# A helical minibinder against PTS glucose transporter subunit IIA

This site on PTS glucose transporter subunit IIA, from Micrococcales, posed a problem of mixed chemistry: a binder had to cover exposed hydrophobic side chains while accommodating the histidines and charged groups among them. The starting design, a 71-residue minibinder, approached it mainly with its second helix. All structures and outcomes here were computed, and none was measured.

Target sequence: MMIFSPLSGERAPLSSIDDVAFSQKLLGDGVGVRPAGSIITAPVDGHVVMTFPTKHAIGLKSDAGVEILIHVGLDTVGMAGDGFDLLVETGQRVSVGDPLLTFDRDKIVAAQCDLVTVMIITNTDEFSEIKQIGTSWLEAGDPVLEAVAK

Starting binder: MNLQEKKDKREEIAILKIQVKIVGDAYEYYKQRVDKDPHDEEAKAAFNFLDKMYIYLVFKLKVAQEELANS

The two are predicted to dock like this:
């Protein structure tokens, strides 16, 4: 089951992320992207399971049953939605590459937050392996993870 | 979904609701502390960690509820 990069930028292994919830995989396996842009796109064909009032995260489920949580920046909940705009709503169907949300890079930096976006497979235990796909530089819509069926 | 699988899903949902309540209450407590004192670094760290735990649990709950409703 192929998962595609939600934005362009430099791949950041989870172990390199300065947040124990991500670096110790408390929420699942996945990948970070240090963004070159400001638009998060759908990493799978599926639907939006939920959005959050603080707009810094979004939850998706693929048609193949992969559960995905995307978290923009570190500690960005404290921005209380300032600098984030949702482009979709709960229940909406999406296809790979569809715009999900935008973020204001300058506001995140001004808040002294790390810009890294983290994408987590929250049902990692349902798969035999989560493979890293591609190179150190990612383009939005390129393959980035493979969830290998058991 | 068979009868045992539905029963297991209802039990999962019940546990998730408890976890969401516990973590949500802790999250609100630390959010209020940060709102009152933005320099309280201990409360900020707890708030940020609990946010990630909260969004994870609410997402897992919503997924489980969708699965049961569609069964």
């Amino acid at each position: 089951m192929m998962i595609f990069s939600p934005l362009s930028g430099e791949r950041a292994p989870l172990s390199s992320i300065d947040d124990v919830a991500f670096s110790q995989k408390l929420l699942g396996d996945g990948v970070g992207v240090r963004p070159a842009g400001s638009i998060i796109t759908a990493p799978v064909d599926g639907h939006v399971v939920m959005t959050f009032p603080t707009k810094h995260a979004i939850g998706l489920k693929s048609d193949a049953g992969v559960e995905i949580l995307i978290h923009v920046g570190l500690d960005t909940v404290g921005m209380a939605g300032d600098g984030f705009d949702l482009l979709v709503e709960t229940g909406q169907r999406v296809s790979v590459g569809d715009p999900l949300l935008t973020f204001d890079r300058d506001k995140i930096v001004a808040a002294q937050c790390d810009l890294v976006t983290v994408m987590i497979i929250t049902n990692t235990d349902e798969f035999s392996e989560i493979k890293q796909i591609g190179t150190s530089w990612l383009e939005a819509g390129d393959p980035v993870l493979e969830a290998v069926a058991k | 979904m068979n009868l045992q699988e539905k029963k297991d899903k209802r039990e999962e949902i019940a546990i998730l609701k408890i976890q969401v309540k516990i973590v949500g209450d802790a999250y609100e407590y630390y959010k209020q502390r940060v709102d009152k004192d933005p320099h309280d670094e201990e409360a900020k760290a707890a708030f940020n960690f609990l946010d990630k735990m909260y969004i994870y649990l609410v997402f897992k709950l919503k997924v489980a509820q969708e699965e049961l409703a569609n069964s």

Each candidate was built on the best design so far, called the template, and compared with it. Every change was made in the binder.

## The face of helix 2

The first candidate was F47Q/F59A. Binder Phe47 had rested on target Val77, and Phe59 had lain against target Val49, Met50, Gly59, Leu60, Glu67, Ile68 and Thr122. Predicted affinity fell far below the template's. Neither new residue held a steady contact, and the binder adopted a different pose. Lost hydrophobic burial was the likely cause, though the two changes could not be separated.

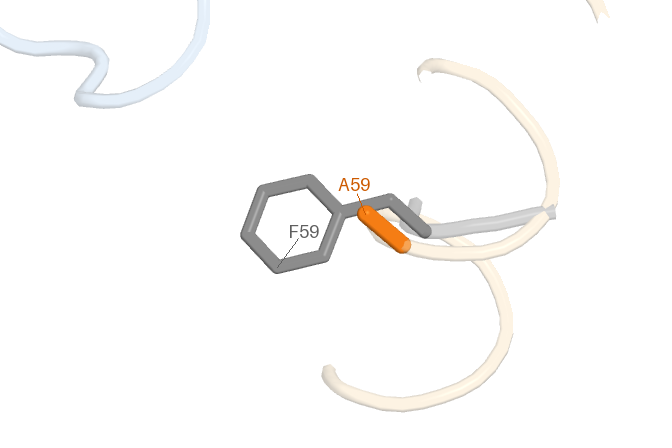
F59A in superposed models, with no target residue near enough to draw; close-ups show old side chains in gray, new ones in orange and target residues in blue. Only one of the repeated predictions is pictured each time, with dashes for its possible hydrogen bonds; the text counts only contacts that most of the models share.

K60P replaced a lysine that formed a salt bridge with target Glu67 and a hydrogen bond to the backbone of target Thr122. Modelling suggested much poorer binding. Pro60 made no steady contact, and binder Phe49, Met53 and Tyr56 lost packing on target Leu26, Leu27 and Thr122, respectively. Proline lacks a backbone NH and probably distorted the helix.

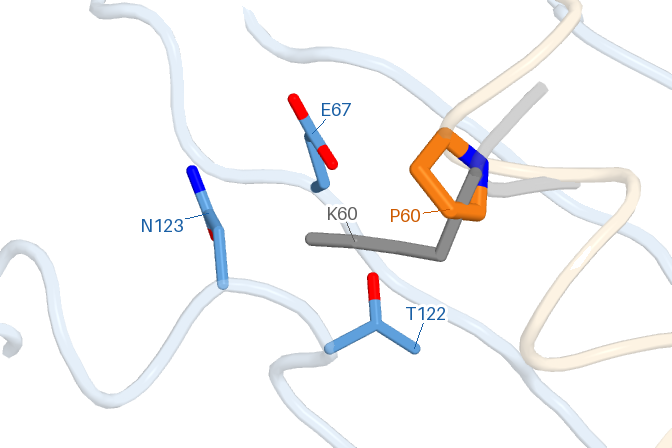
K60P with target Glu67, Thr122 and Asn123.

D51G removed an aspartate that hydrogen-bonded to target His56 and touched Val77. The change was expected to leave the complex about as stable as before. Gly51 had no lasting partner, but binder Phe47 reached target Gly78 and binder Lys52 paired with target Asp75, which may have offset the loss.

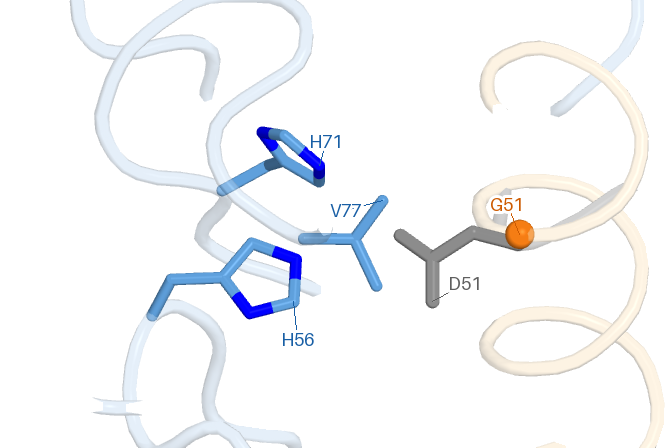
D51G with target His56, His71 and Val77.

## Helix 1 and the patch around target Val49 and Met50

Y27R changed a helix 1 tyrosine that only grazed target Val77. Predicted affinity decreased sharply. Arg27 found no steady contact, and the pose shifted. So marginal a contact did not explain the result; the ring may have helped hold the binder's helices in position.

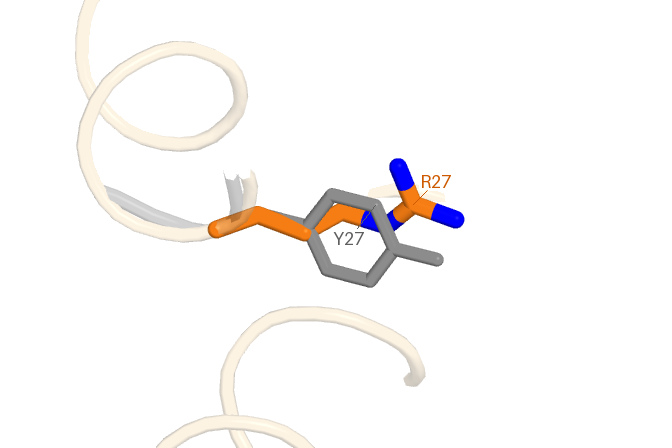
Y27R in superposed models, with no target residue within drawing range.

V58A shortened a side chain that sat against target Met50. The calculation suggested better binding, and this candidate became the template. Ala58 still touched Met50, while binder Phe59 no longer did, and binder Glu66 gained packing on target His47 and Val49. Alanine suits a helix better than β-branched valine does, which may have helped this stretch settle onto the target.

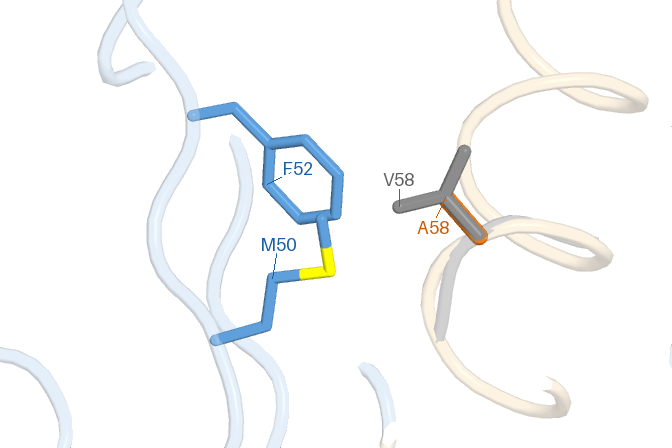
V58A with target Met50 and Phe52.

F47D/F59Q replaced the ring on target Val77 and the ring in the Val49 patch, which in this template also reached target Leu69. The pair was expected to weaken the complex greatly. No reliable pose emerged. Both polar side chains were probably poor partners for hydrophobic surface, but their separate effects remained unknown.

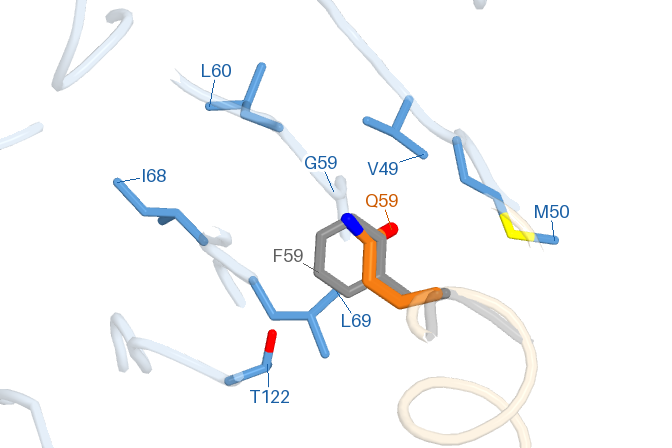
F59Q overlaid on the template's pose, with target residues including Val49, Met50, Leu69 and Thr122.

## The lysines, position 59 and the periphery

K52H/K60S changed two lysines. Lys52 had lain against target Asp19, Ala21 and Phe22, forming a salt bridge with Asp19, while Lys60 had engaged target Glu67 and Thr122. Predicted affinity roughly matched the template's. His52 kept the packing, hydrogen-bonded to Asp19 and reached target His71, whereas Ser60 made no steady contact. Binder Asn48 gained a hydrogen bond to target Asp75, and binder Ile55 lost touch with target Ala57. Unless these gains masked a cost, Lys60 was dispensable, which pointed to the backbone as proline's problem.

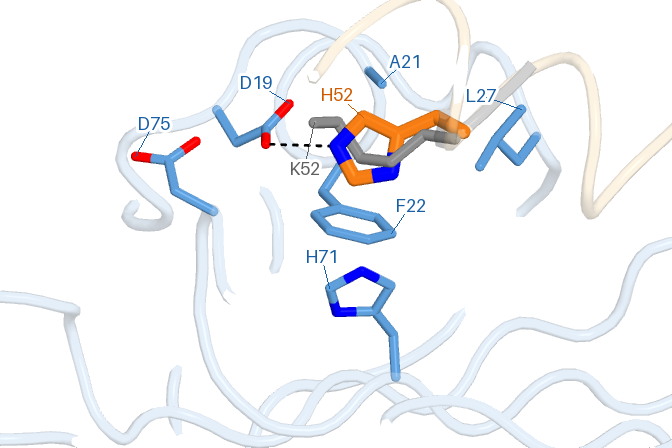
K52H with target Asp19, Ala21, Phe22 and His71 among the residues drawn.

F59I exchanged the ring lying over target Val49, Gly59 and Leu69 for a branched aliphatic group. The model indicated far poorer binding. The binder took another pose, with Ile59 against target Ala21 and Leu26. Hydrophobicity alone seemed insufficient, and branching next to the backbone may have fitted the original patch badly.

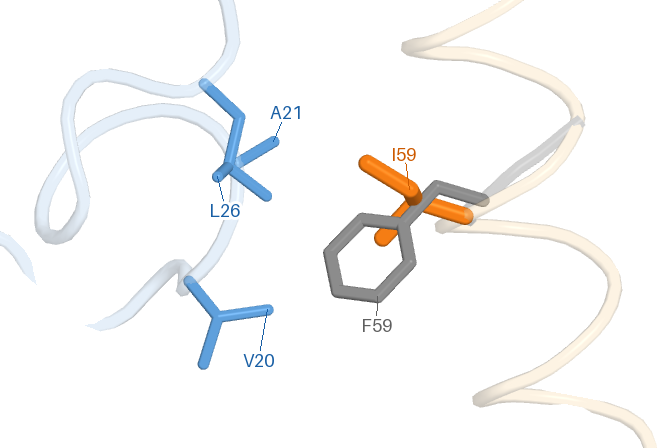
F59I in superposed models, with target Val20, Ala21 and Leu26.

F59K put a flexible, charged chain in place of the same ring. A much weaker complex was expected, and the binder could not be placed with confidence. Although target Glu67 bordered the patch, burying a charge among nonpolar groups was probably too costly.

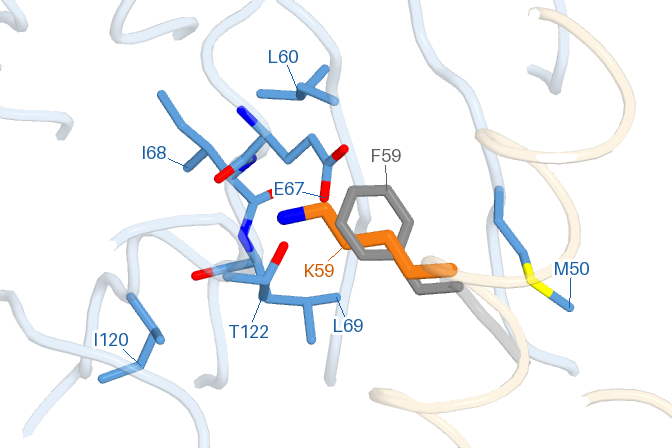
F59K overlaid on the template's pose, with target residues including Met50, Glu67, Leu69 and Thr122.

E41M altered a helix 2 glutamate with no steady target contact. Computed affinity stayed about level. Met41 also remained off the target, which probably explained the indifference, although binder Phe49 picked up target Val20.

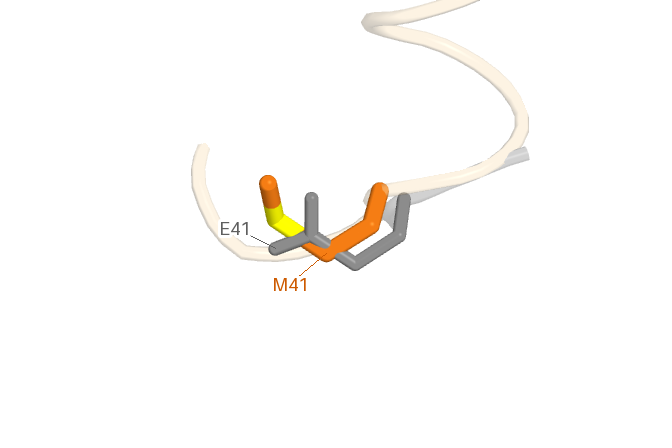
E41M, with no target residue close enough to show.

## From target Leu27 across to Val49

M53I/Y56F changed two residues that leaned on target Leu27, with Tyr56 also touching target Thr122. Modelling suggested better binding, and both changes were carried into the template. Ile53 only brushed Leu27, Phe56 kept both partners, and binder Phe47 gained target Gly78. Dropping the hydroxyl may have made it easier to bury the ring, but neither change was tested alone.

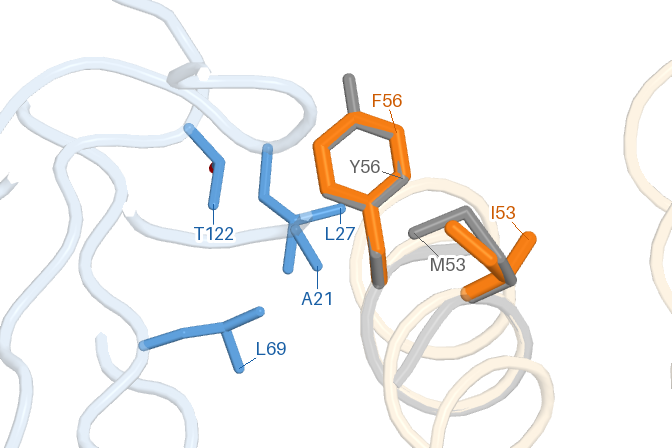
Y56F and M53I with target Ala21, Leu27, Leu69 and Thr122.

K52L/F59L replaced the lysine paired with target Asp19 and the ring in the Val49 patch. The complex was expected to remain about as strong. Leu52 gave up the salt bridge and lay against target Phe22 and His71, while Leu59 kept target Val49, Gly59 and Thr122. Binder Lys60 gained packing on Thr122, but binder Phe47, Ile55 and Glu66 lost some elsewhere. Leucine, branching farther from the backbone than isoleucine, apparently could stand in for the ring, at least alongside Leu52.

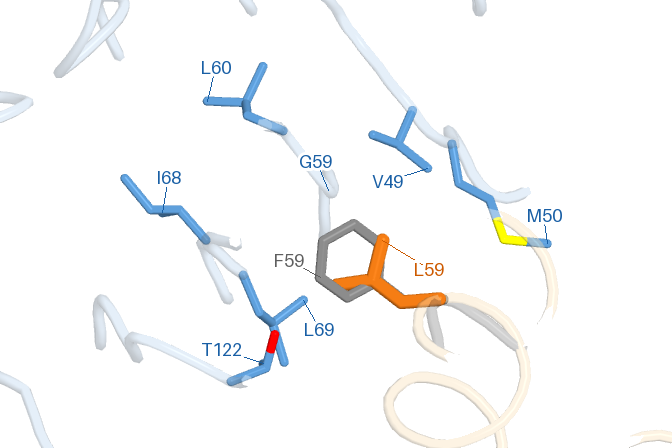
F59L with target residues including Val49, Gly59, Leu69 and Thr122.

F59Y added a hydroxyl to the ring that contacted target Val49, Gly59, Leu60 and their neighbors. Predicted affinity dropped steeply, and no dependable pose was found. The patch probably offered the hydroxyl too little room or no hydrogen-bond partner.

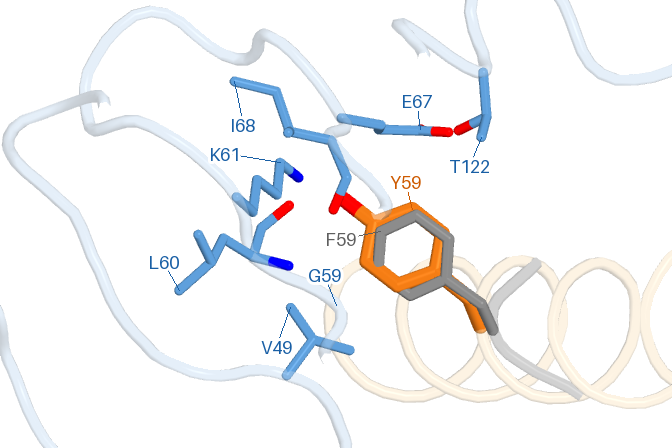
F59Y overlaid on the template's pose, with target residues including Val49, Gly59, Leu60 and Lys61.

## The rim of the Val49 patch

A58M lengthened the side chain touching target Met50. The calculation suggested essentially unchanged binding. Met58 reached both Met50 and target Phe52, and binder Phe59 regained Met50, while binder Phe47 lost target Gly78. Since both methionine and alanine favor helices, valine's drawback had more likely been its branching than its size.

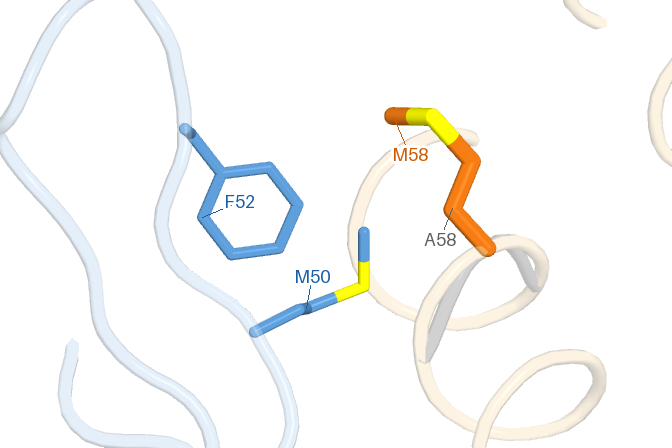
A58M with target Met50 and Phe52.

E67R reversed the charge of binder Glu67, which formed a salt bridge with target Lys61 but also sat near the target's own Glu67. Little effect on the complex was expected. Arg67 made no steady contact, so losing an attraction and a repulsion together may have evened out.

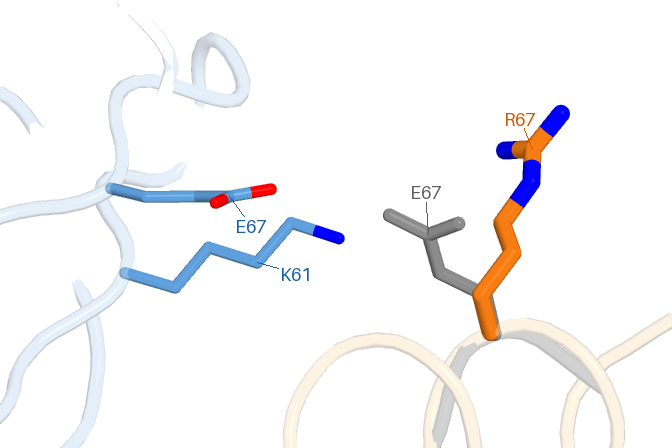
E67R with target Lys61 and Glu67.

F56H/E66Y changed the ring on target Leu27 and Thr122, along with a glutamate that hydrogen-bonded to target His47 and touched both His47 and Val49. Predicted affinity decreased relative to the template. His56 kept the same partners, but Tyr66 retained only Val49. The more polar ring beside Leu27, the lost hydrogen bond, or both could have been responsible.

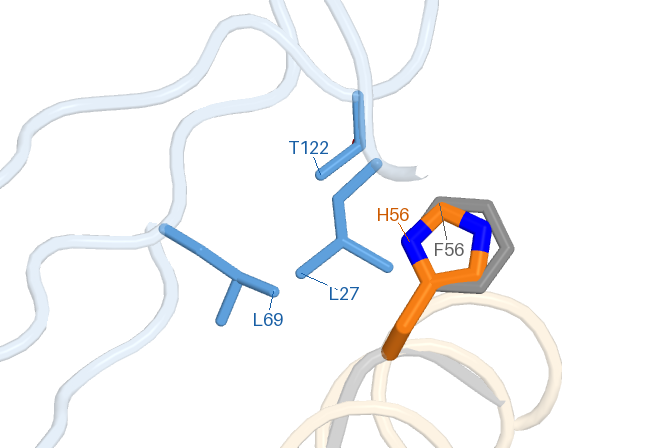
F56H with target Leu27, Leu69 and Thr122.

## The whole interface

The best design overall carried M53I/Y56F/V58A. It was predicted to bind better than the starting design, with a confidently modelled interface.

Final binder: MNLQEKKDKREEIAILKIQVKIVGDAYEYYKQRVDKDPHDEEAKAAFNFLDKIYIFLAFKLKVAQEELANS

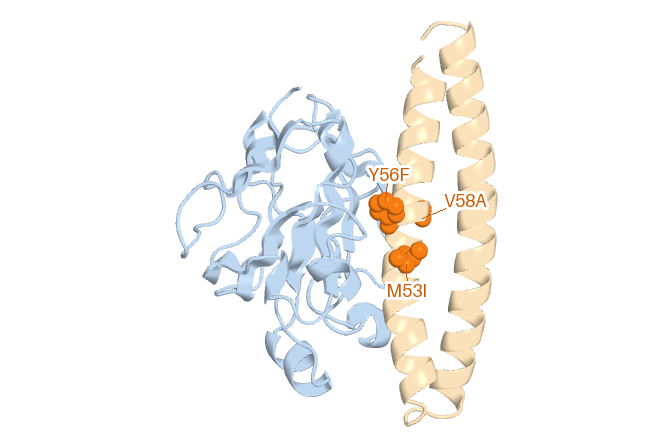
The final complex, with the target in pale blue, the binder in pale orange and side chains that differ from the start as orange spheres.

The predictions favored a continuous hydrophobic face on an unbroken helix 2. Binder position 59 anchored it near target Val49, Gly59 and Leu69 and called for phenylalanine, with leucine tolerated in one pairing. Ile53 with Phe56 was favored beside target Leu27, and a helix-friendly residue without β-branching at 58 suited target Met50. Tyr27 and Phe47 covered target Val77 and Ile55 lay on target Phe52, Ala57 and Leu69, although Phe47 was never changed alone and Ile55 not at all.

Polar contacts at binder positions 51, 52, 60 and 67 appeared replaceable, while Glu66's hydrogen bond to target His47 may be worth keeping. The predictions argued against isoleucine, lysine or tyrosine at 59, small or polar replacements at 47 and 59 together, proline at 60, arginine at 27, and His56 combined with Tyr66.